User: What surface does this 67-residue minibinder cover on the flagellar motor switch protein FliN from Rhodobacterales?

Target: MPNDNPFKQVPIEITVSVGKARPLVRDLLKLDRDAVLVLDRRVDDPVELFVGDRMIARGELLEAEDGTGQLTVRLTEVASPGGGL

Starting binder: NDADLLDRTLRIQFNLIITIVDGRPIYGVDVIIGFDDEPDEVVVSLTARIRRAPDPKTPAIVFGASQ

Structure prediction before any mutation:
Amino acid sequence: MPNDNPFKQVPIEITVSVGKARPLVRDLLKLDRDAVLVLDRRVDDPVELFVGDRMIARGELLEAEDGTGQLTVRLTEVASPGGGL
Amino acid sequence: NDADLLDRTLRIQFNLIITIVDGRPIYGVDVIIGFDDEPDEVVVSLTARIRRAPDPKTPAIVFGASQ
């Protein structure tokens, strides 16, 4: 019987680690709408890309030049097959 | 007690979630929250638009709700 399990369309989920904040609970409770949490990363810092818990790449977050606000990632490092970074 | 809780430090990780369905990206944000000294955490998943910070001198990415 030929392969009757064709590739099912499985969504691919990529997680981009943006940054971390370490507030006190008391300070978190003071936040209002539009509050800003400062992260430990700058906008220009490389981001880390994951599938599940495995880091698969590093890259730069960029806004598309066409002005649509579309987010793109230019990869700067890619994990080797079966290896990490 | 509640007073001791107020002095604890949270660990809040922000992740952009890119889900590719039929070659088209869908964007979400996961906020992962726990106490800084414990491994346990809760994930809050949001659908949000991504904006750059309103002040270009600010090093953070700003998230806003859009509903």

Expert: It covers an exposed strand edge, pairing with it through its own first strand, and the adjoining loop and short helix. All structures and binding effects here are computed predictions, not measurements. Each mutant is compared with the parent, the best binder so far.

User: What about editing tyrosine 27 to glycine and arginine 52 to methionine?

Expert: The mutant ranks worse. Binder Tyr27 grazes target Gln70 and Leu71, whereas glycine makes no lasting contact; neither does position 52, before or after. Glycine may destabilize the second strand.

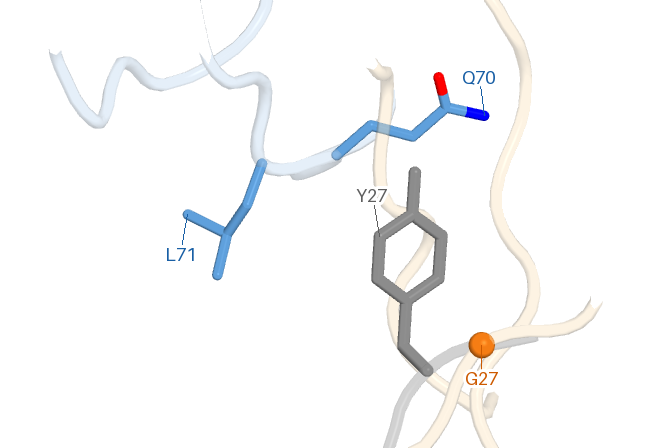
Tyrosine 27 (old, gray) to glycine (new, orange), with target Gln70 and Leu71 (blue). Here and below, any dashes link polar atoms that lie close in one sampled model; some don't hold up in repeat predictions, and the text doesn't count them.

User: Phenylalanine 14 to isoleucine, with isoleucine 17 to leucine?

Expert: A large predicted loss. In the parent's first strand, Phe14 rests against target Leu37 and Leu39, and Ile17 against target Glu13 and Thr15. The mutant cannot be placed reliably, suggesting that shape matters beyond hydrophobicity.

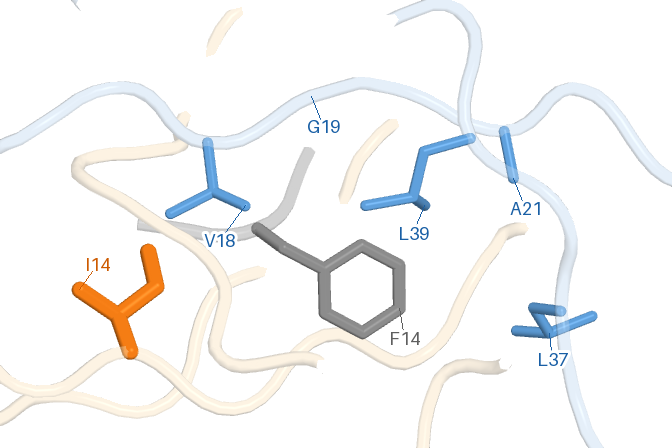
Phenylalanine 14 to isoleucine on the parent's pose, with target Leu37 and Leu39.

User: Leucine 10 to methionine and asparagine 15 to threonine?

Expert: Computed binding goes down. Binder Met10 keeps target Val25 and Leu28 but loses packing against Pro23, while binder position 15 still touches target Thr15. Branched leucine may fill that patch better.

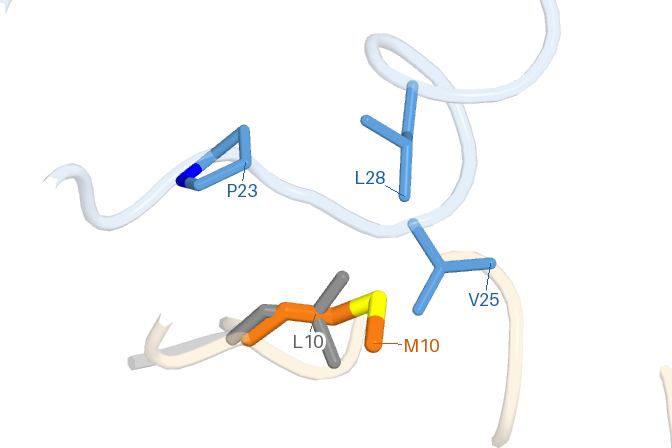
Leucine 10 to methionine, with target Pro23, Val25 and Leu28.

User: Phenylalanine 14 to tryptophan, plus isoleucine 17 to serine?

Expert: This is expected to reduce affinity. Tryptophan keeps the backbone bonds but trades target Leu37 and Leu39 for Val18, perhaps because of its bulk. The small serine retains target Glu13 and loses Thr15.

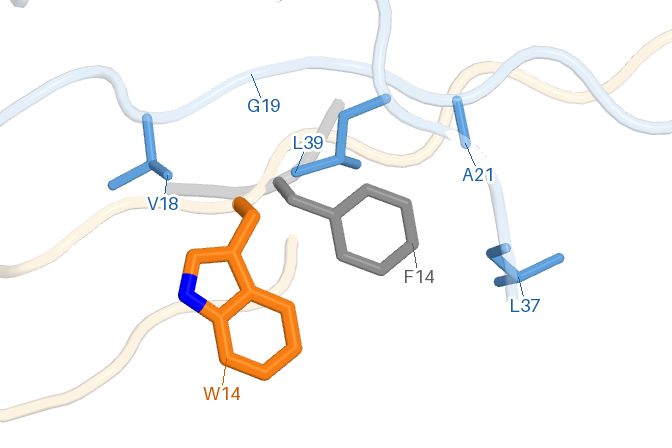
Phenylalanine 14 to tryptophan, with target Val18, Leu37 and Leu39.

User: Isoleucine 61 to valine?

Expert: It ranks about the same, so the parent stays. This fifth-strand position goes from no stable contact to merely brushing target Leu71.

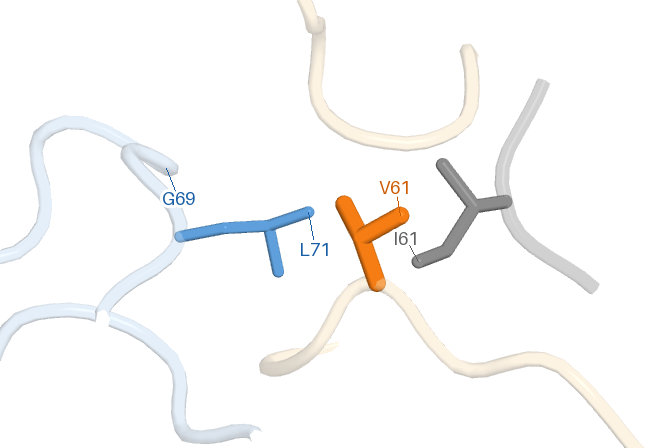
Isoleucine 61 to valine on the mutant's pose, with target Gly69 and Leu71.

User: Glutamine 13 to leucine and asparagine 15 to methionine?

Expert: Computed binding drops sharply, leaving no reliable pose. Binder Gln13 hydrogen-bonds to target Ser17 and the Gly19 backbone, which leucine's side chain cannot do. Replacing binder Asn15, against target Thr15, may also contribute.

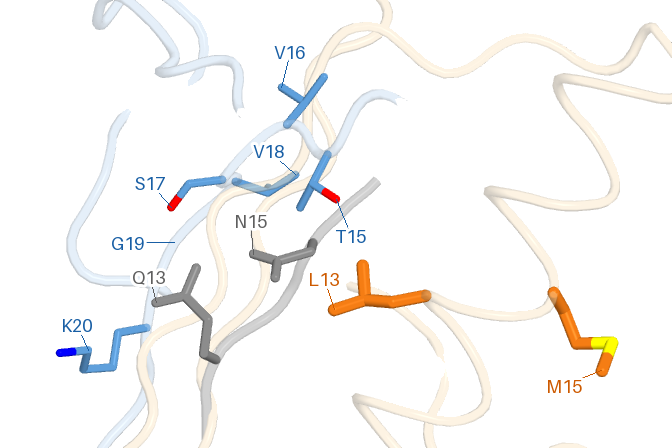
Glutamine 13 to leucine and asparagine 15 to methionine on the parent's pose, with target Thr15, Ser17 and Gly19.

User: Threonine 58 to asparagine?

Expert: It is predicted to be very harmful here. The mutant's placement is uncertain, and since this loop threonine has no steady partner on the target, contacts do not explain why.

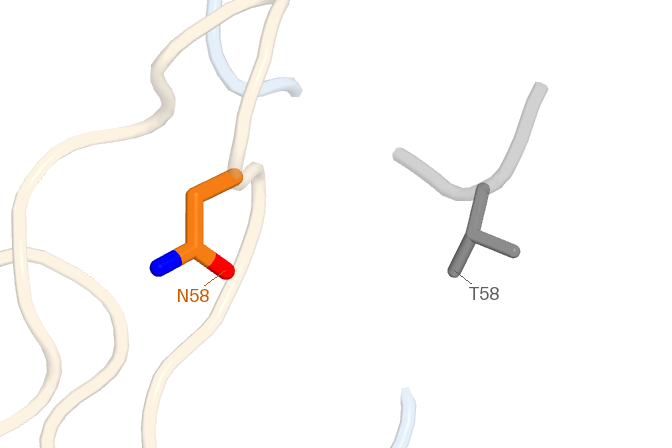
Threonine 58 to asparagine on the parent's pose.

User: Isoleucine 12 to proline, with aspartate 36 to glutamate?

Expert: The pair ranks far worse, without a dependable pose. Binder Ile12 pairs with target Ala21's backbone and touches Pro23 and Leu28; proline, lacking an amide hydrogen, probably disrupts that pairing. Lengthening binder Asp36 could also disturb its salt bridge to target Arg22.

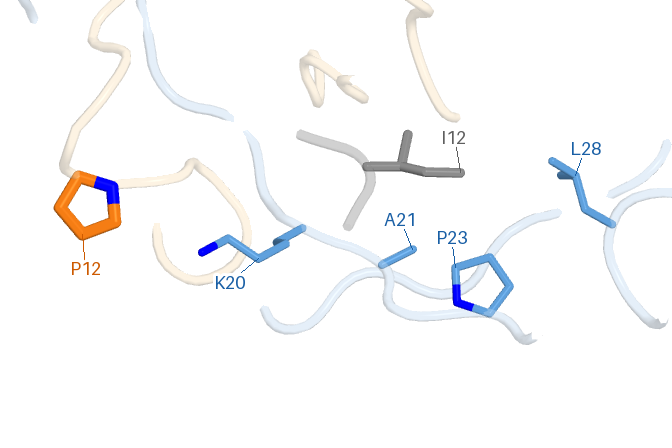
Isoleucine 12 to proline on the parent's pose, with target Ala21, Pro23 and Leu28.

User: Leucine 5 to tryptophan?

Expert: This is expected to reduce affinity greatly. Leu5, in the binder's first helix, leans on target Val25. The large ring may not fit, though there is no trustworthy pose to check.

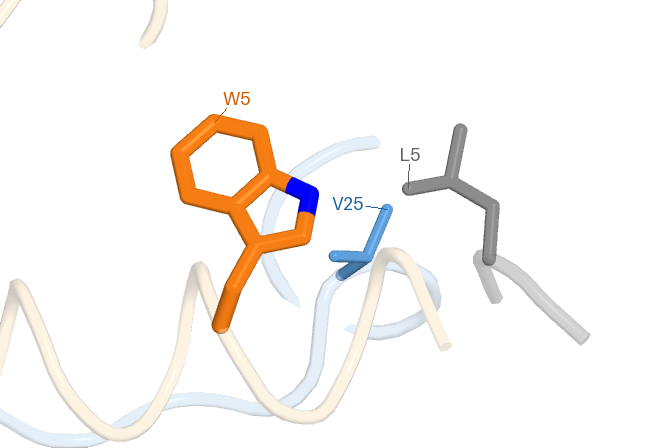
Leucine 5 to tryptophan on the parent's pose, with target Val25.

User: Proline 56 to glycine, together with isoleucine 61 to valine?

Expert: A predicted gain, and this becomes the parent. Position 56 stays off the target, and valine only skims target Ala35. Elsewhere, binder Tyr27 gains a hydrogen bond to target Thr72, and binder Ile50 pairs with target Leu71's backbone. Since valine alone changes little, glycine probably matters, perhaps by loosening its loop.

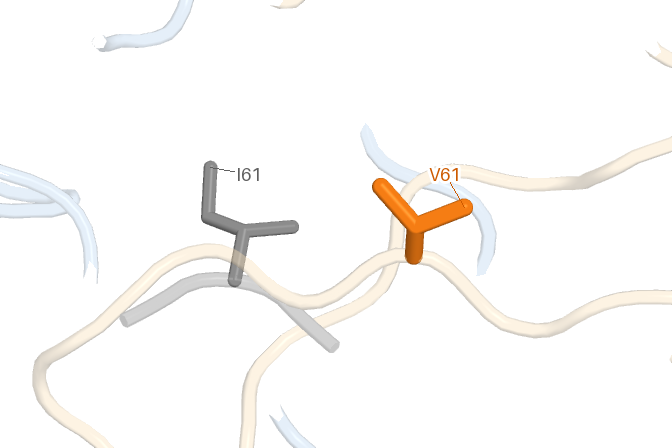
Isoleucine 61 to valine on the mutant's pose.

User: Leucine 6 to glutamine and glutamine 13 to histidine?

Expert: They are predicted to be harmless, but are not kept. Binder Gln6 preserves the backbone bond and packing with target Arg26. Histidine loses the bond to target Gly19 but keeps Ser17, so another polar residue seems acceptable.

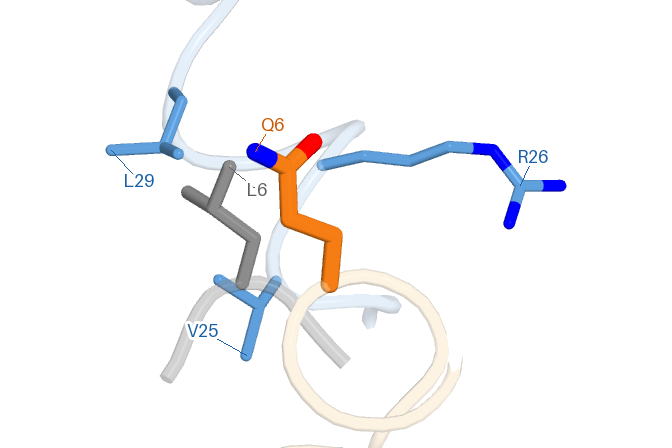
Leucine 6 to glutamine, with target Val25, Arg26 and Leu29.

User: What does threonine 58 to asparagine do in this parent?

Expert: Computed binding hardly moves, and the parent stays. Threonine grazes target Arg41 and Val43, whereas asparagine meets target Val38 and hydrogen-bonds to the Leu39 and Arg41 backbones. Added contacts need not improve the ranking.

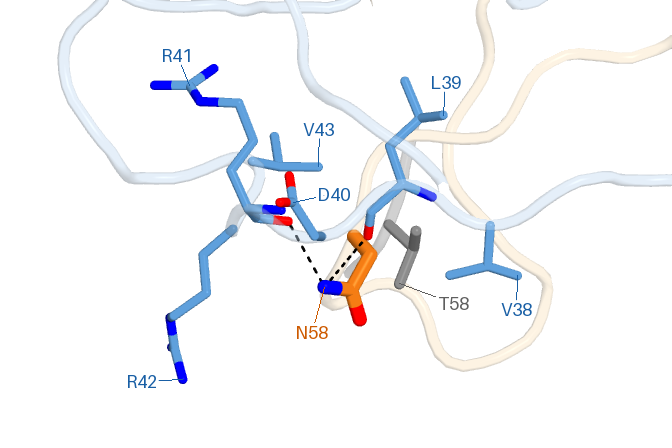
Threonine 58 to asparagine, with target Val38, Leu39 and Arg41.

User: Alanine 53 to isoleucine?

Expert: It ranks worse. Alanine brushes target Val36, and isoleucine adds only a glancing touch on Val38, while binder Tyr27 loses its bond to target Thr72. Bulk in this loop may shift nearby strands.

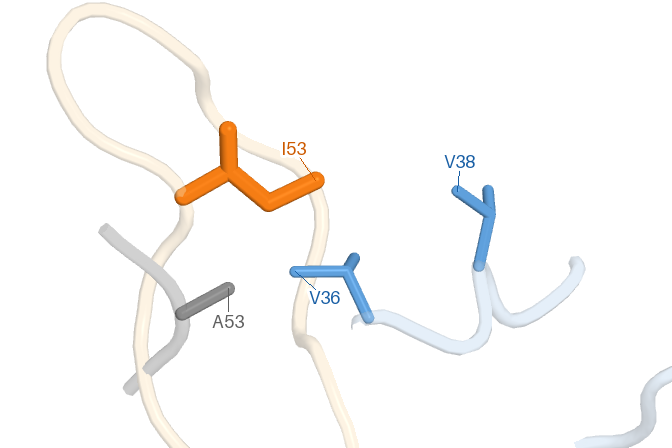
Alanine 53 to isoleucine, with target Val36 and Val38.

User: Phenylalanine 14 to serine and isoleucine 50 to glutamine?

Expert: A predicted loss. Serine keeps its backbone bonds and target Leu39 but gives up Leu37. Glutamine, in the fourth strand, still touches target Leu71 but loses the backbone pairing. Polar side chains probably suit these greasy surfaces poorly.

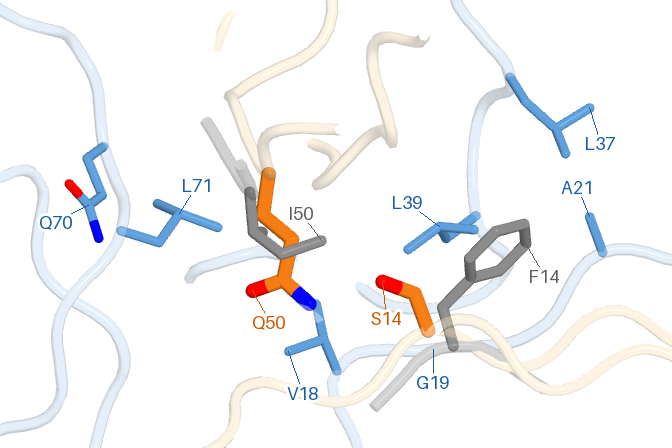
Phenylalanine 14 to serine and isoleucine 50 to glutamine, with target Val18, Leu37, Leu39 and Leu71.

User: Valine 31 to alanine?

Expert: This is expected to enhance affinity and is carried forward. Neither second-strand residue holds a target contact, but binder Pro59 and Val61 gain backbone bonds to target Leu39 and Leu37. The effect looks indirect, possibly through repacking within the binder.

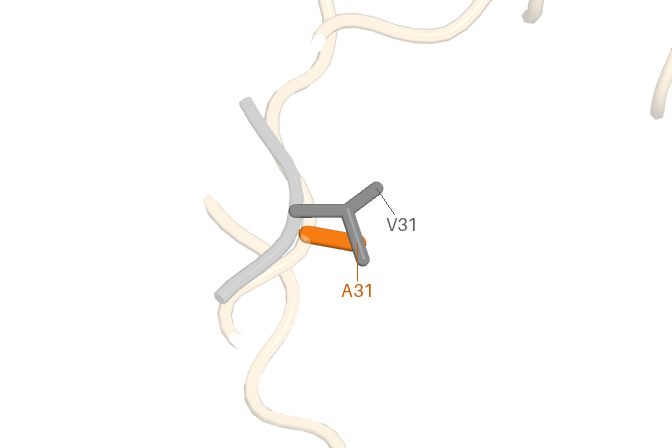
Valine 31 to alanine in the binder.

User: Leucine 10 to tyrosine, with isoleucine 17 to leucine?

Expert: Computed binding goes down. Tyrosine retains target Pro23, Val25 and Leu28, but binder Leu17 only skims target Glu13 and Thr15. Losing isoleucine's strand-friendly branching may matter, though the edits are not separated.

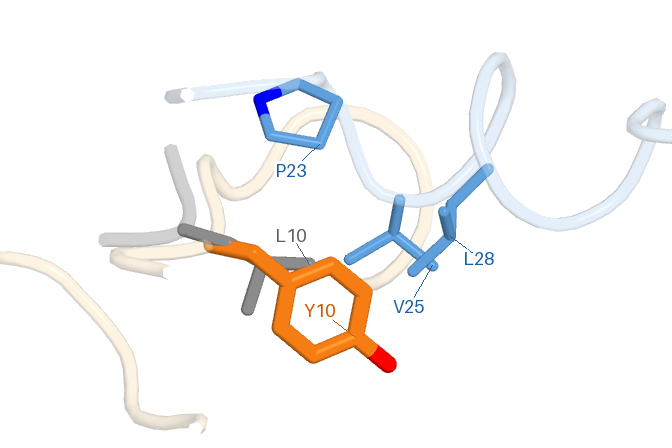
Leucine 10 to tyrosine, with target Pro23, Val25 and Leu28.

User: Arginine 49 to methionine and threonine 58 to asparagine?

Expert: Together they are predicted to be helpful, and both are kept. Methionine replaces a hydrogen bond to target Thr68's backbone with packing, and stays against Gln70. Asparagine's amide again suits the target backbone at Leu39 and Arg41. Neither edit appears alone in this parent, so credit goes to the pair.

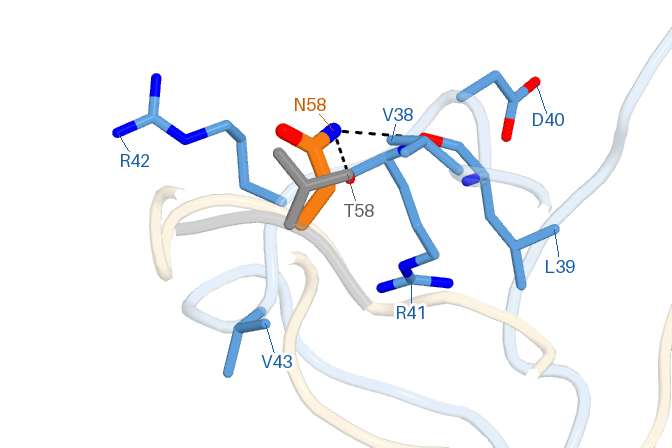
Threonine 58 to asparagine, with target Val38, Leu39 and Arg41.

User: Phenylalanine 14 to glutamine and isoleucine 17 to valine?

Expert: The mutant ranks far worse. Both positions lose their steady contacts, including binder Phe14's backbone bonds to target Val18 and Gly19. Reduced hydrophobic packing may unseat the strand.

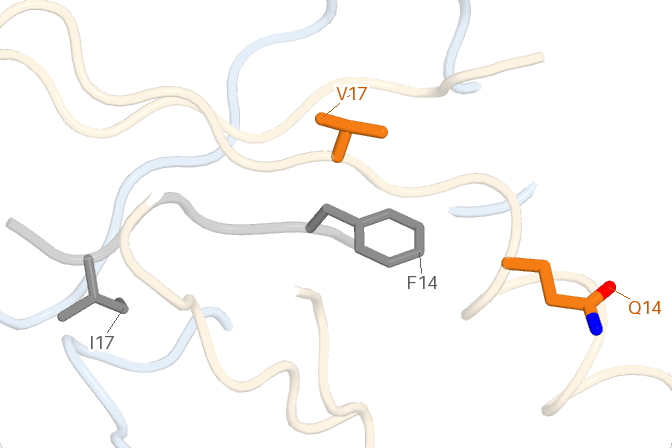
Phenylalanine 14 to glutamine and isoleucine 17 to valine on the mutant's pose.

User: Which design ranks best overall?

Expert: The one combining valine 31 to alanine, arginine 49 to methionine, proline 56 to glycine, threonine 58 to asparagine and isoleucine 61 to valine. It ranks far better than the start, with a confidently predicted interface.

Final binder: NDADLLDRTLRIQFNLIITIVDGRPIYGVDAIIGFDDEPDEVVVSLTAMIRRAPDGKNPAVVFGASQ

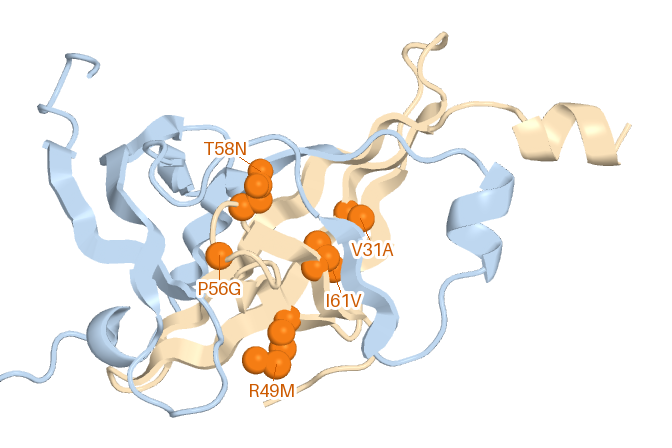
The final complex, with the target pale blue, the binder pale orange and changed side chains as orange spheres.

User: What does this target want from a binder?

Expert: The predictions favor a strand paired along the target's edge, with hydrophobic side chains of particular shapes: binder Leu10 and Ile12 against target Pro23 and Leu28, binder Phe14 against target Leu37 and Leu39, and binder Ile17 over target Glu13 and Thr15. Binder position 13 appears to need a hydrogen-bonding group for target Ser17.

They also favor extending the interface, with binder Tyr27 bonding to target Thr72, and binder Ile50, Pro59 and Val61 pairing with the backbones of target Leu71, Leu39 and Leu37. Small residues at binder positions 31, 53 and 56 seem to support this, while the value of binder Asn58 depends on the surrounding sequence. They argue against bulk at binder positions 5 and 53 and, from paired edits only, against proline in the first strand, glycine at 27 or replacing Phe14.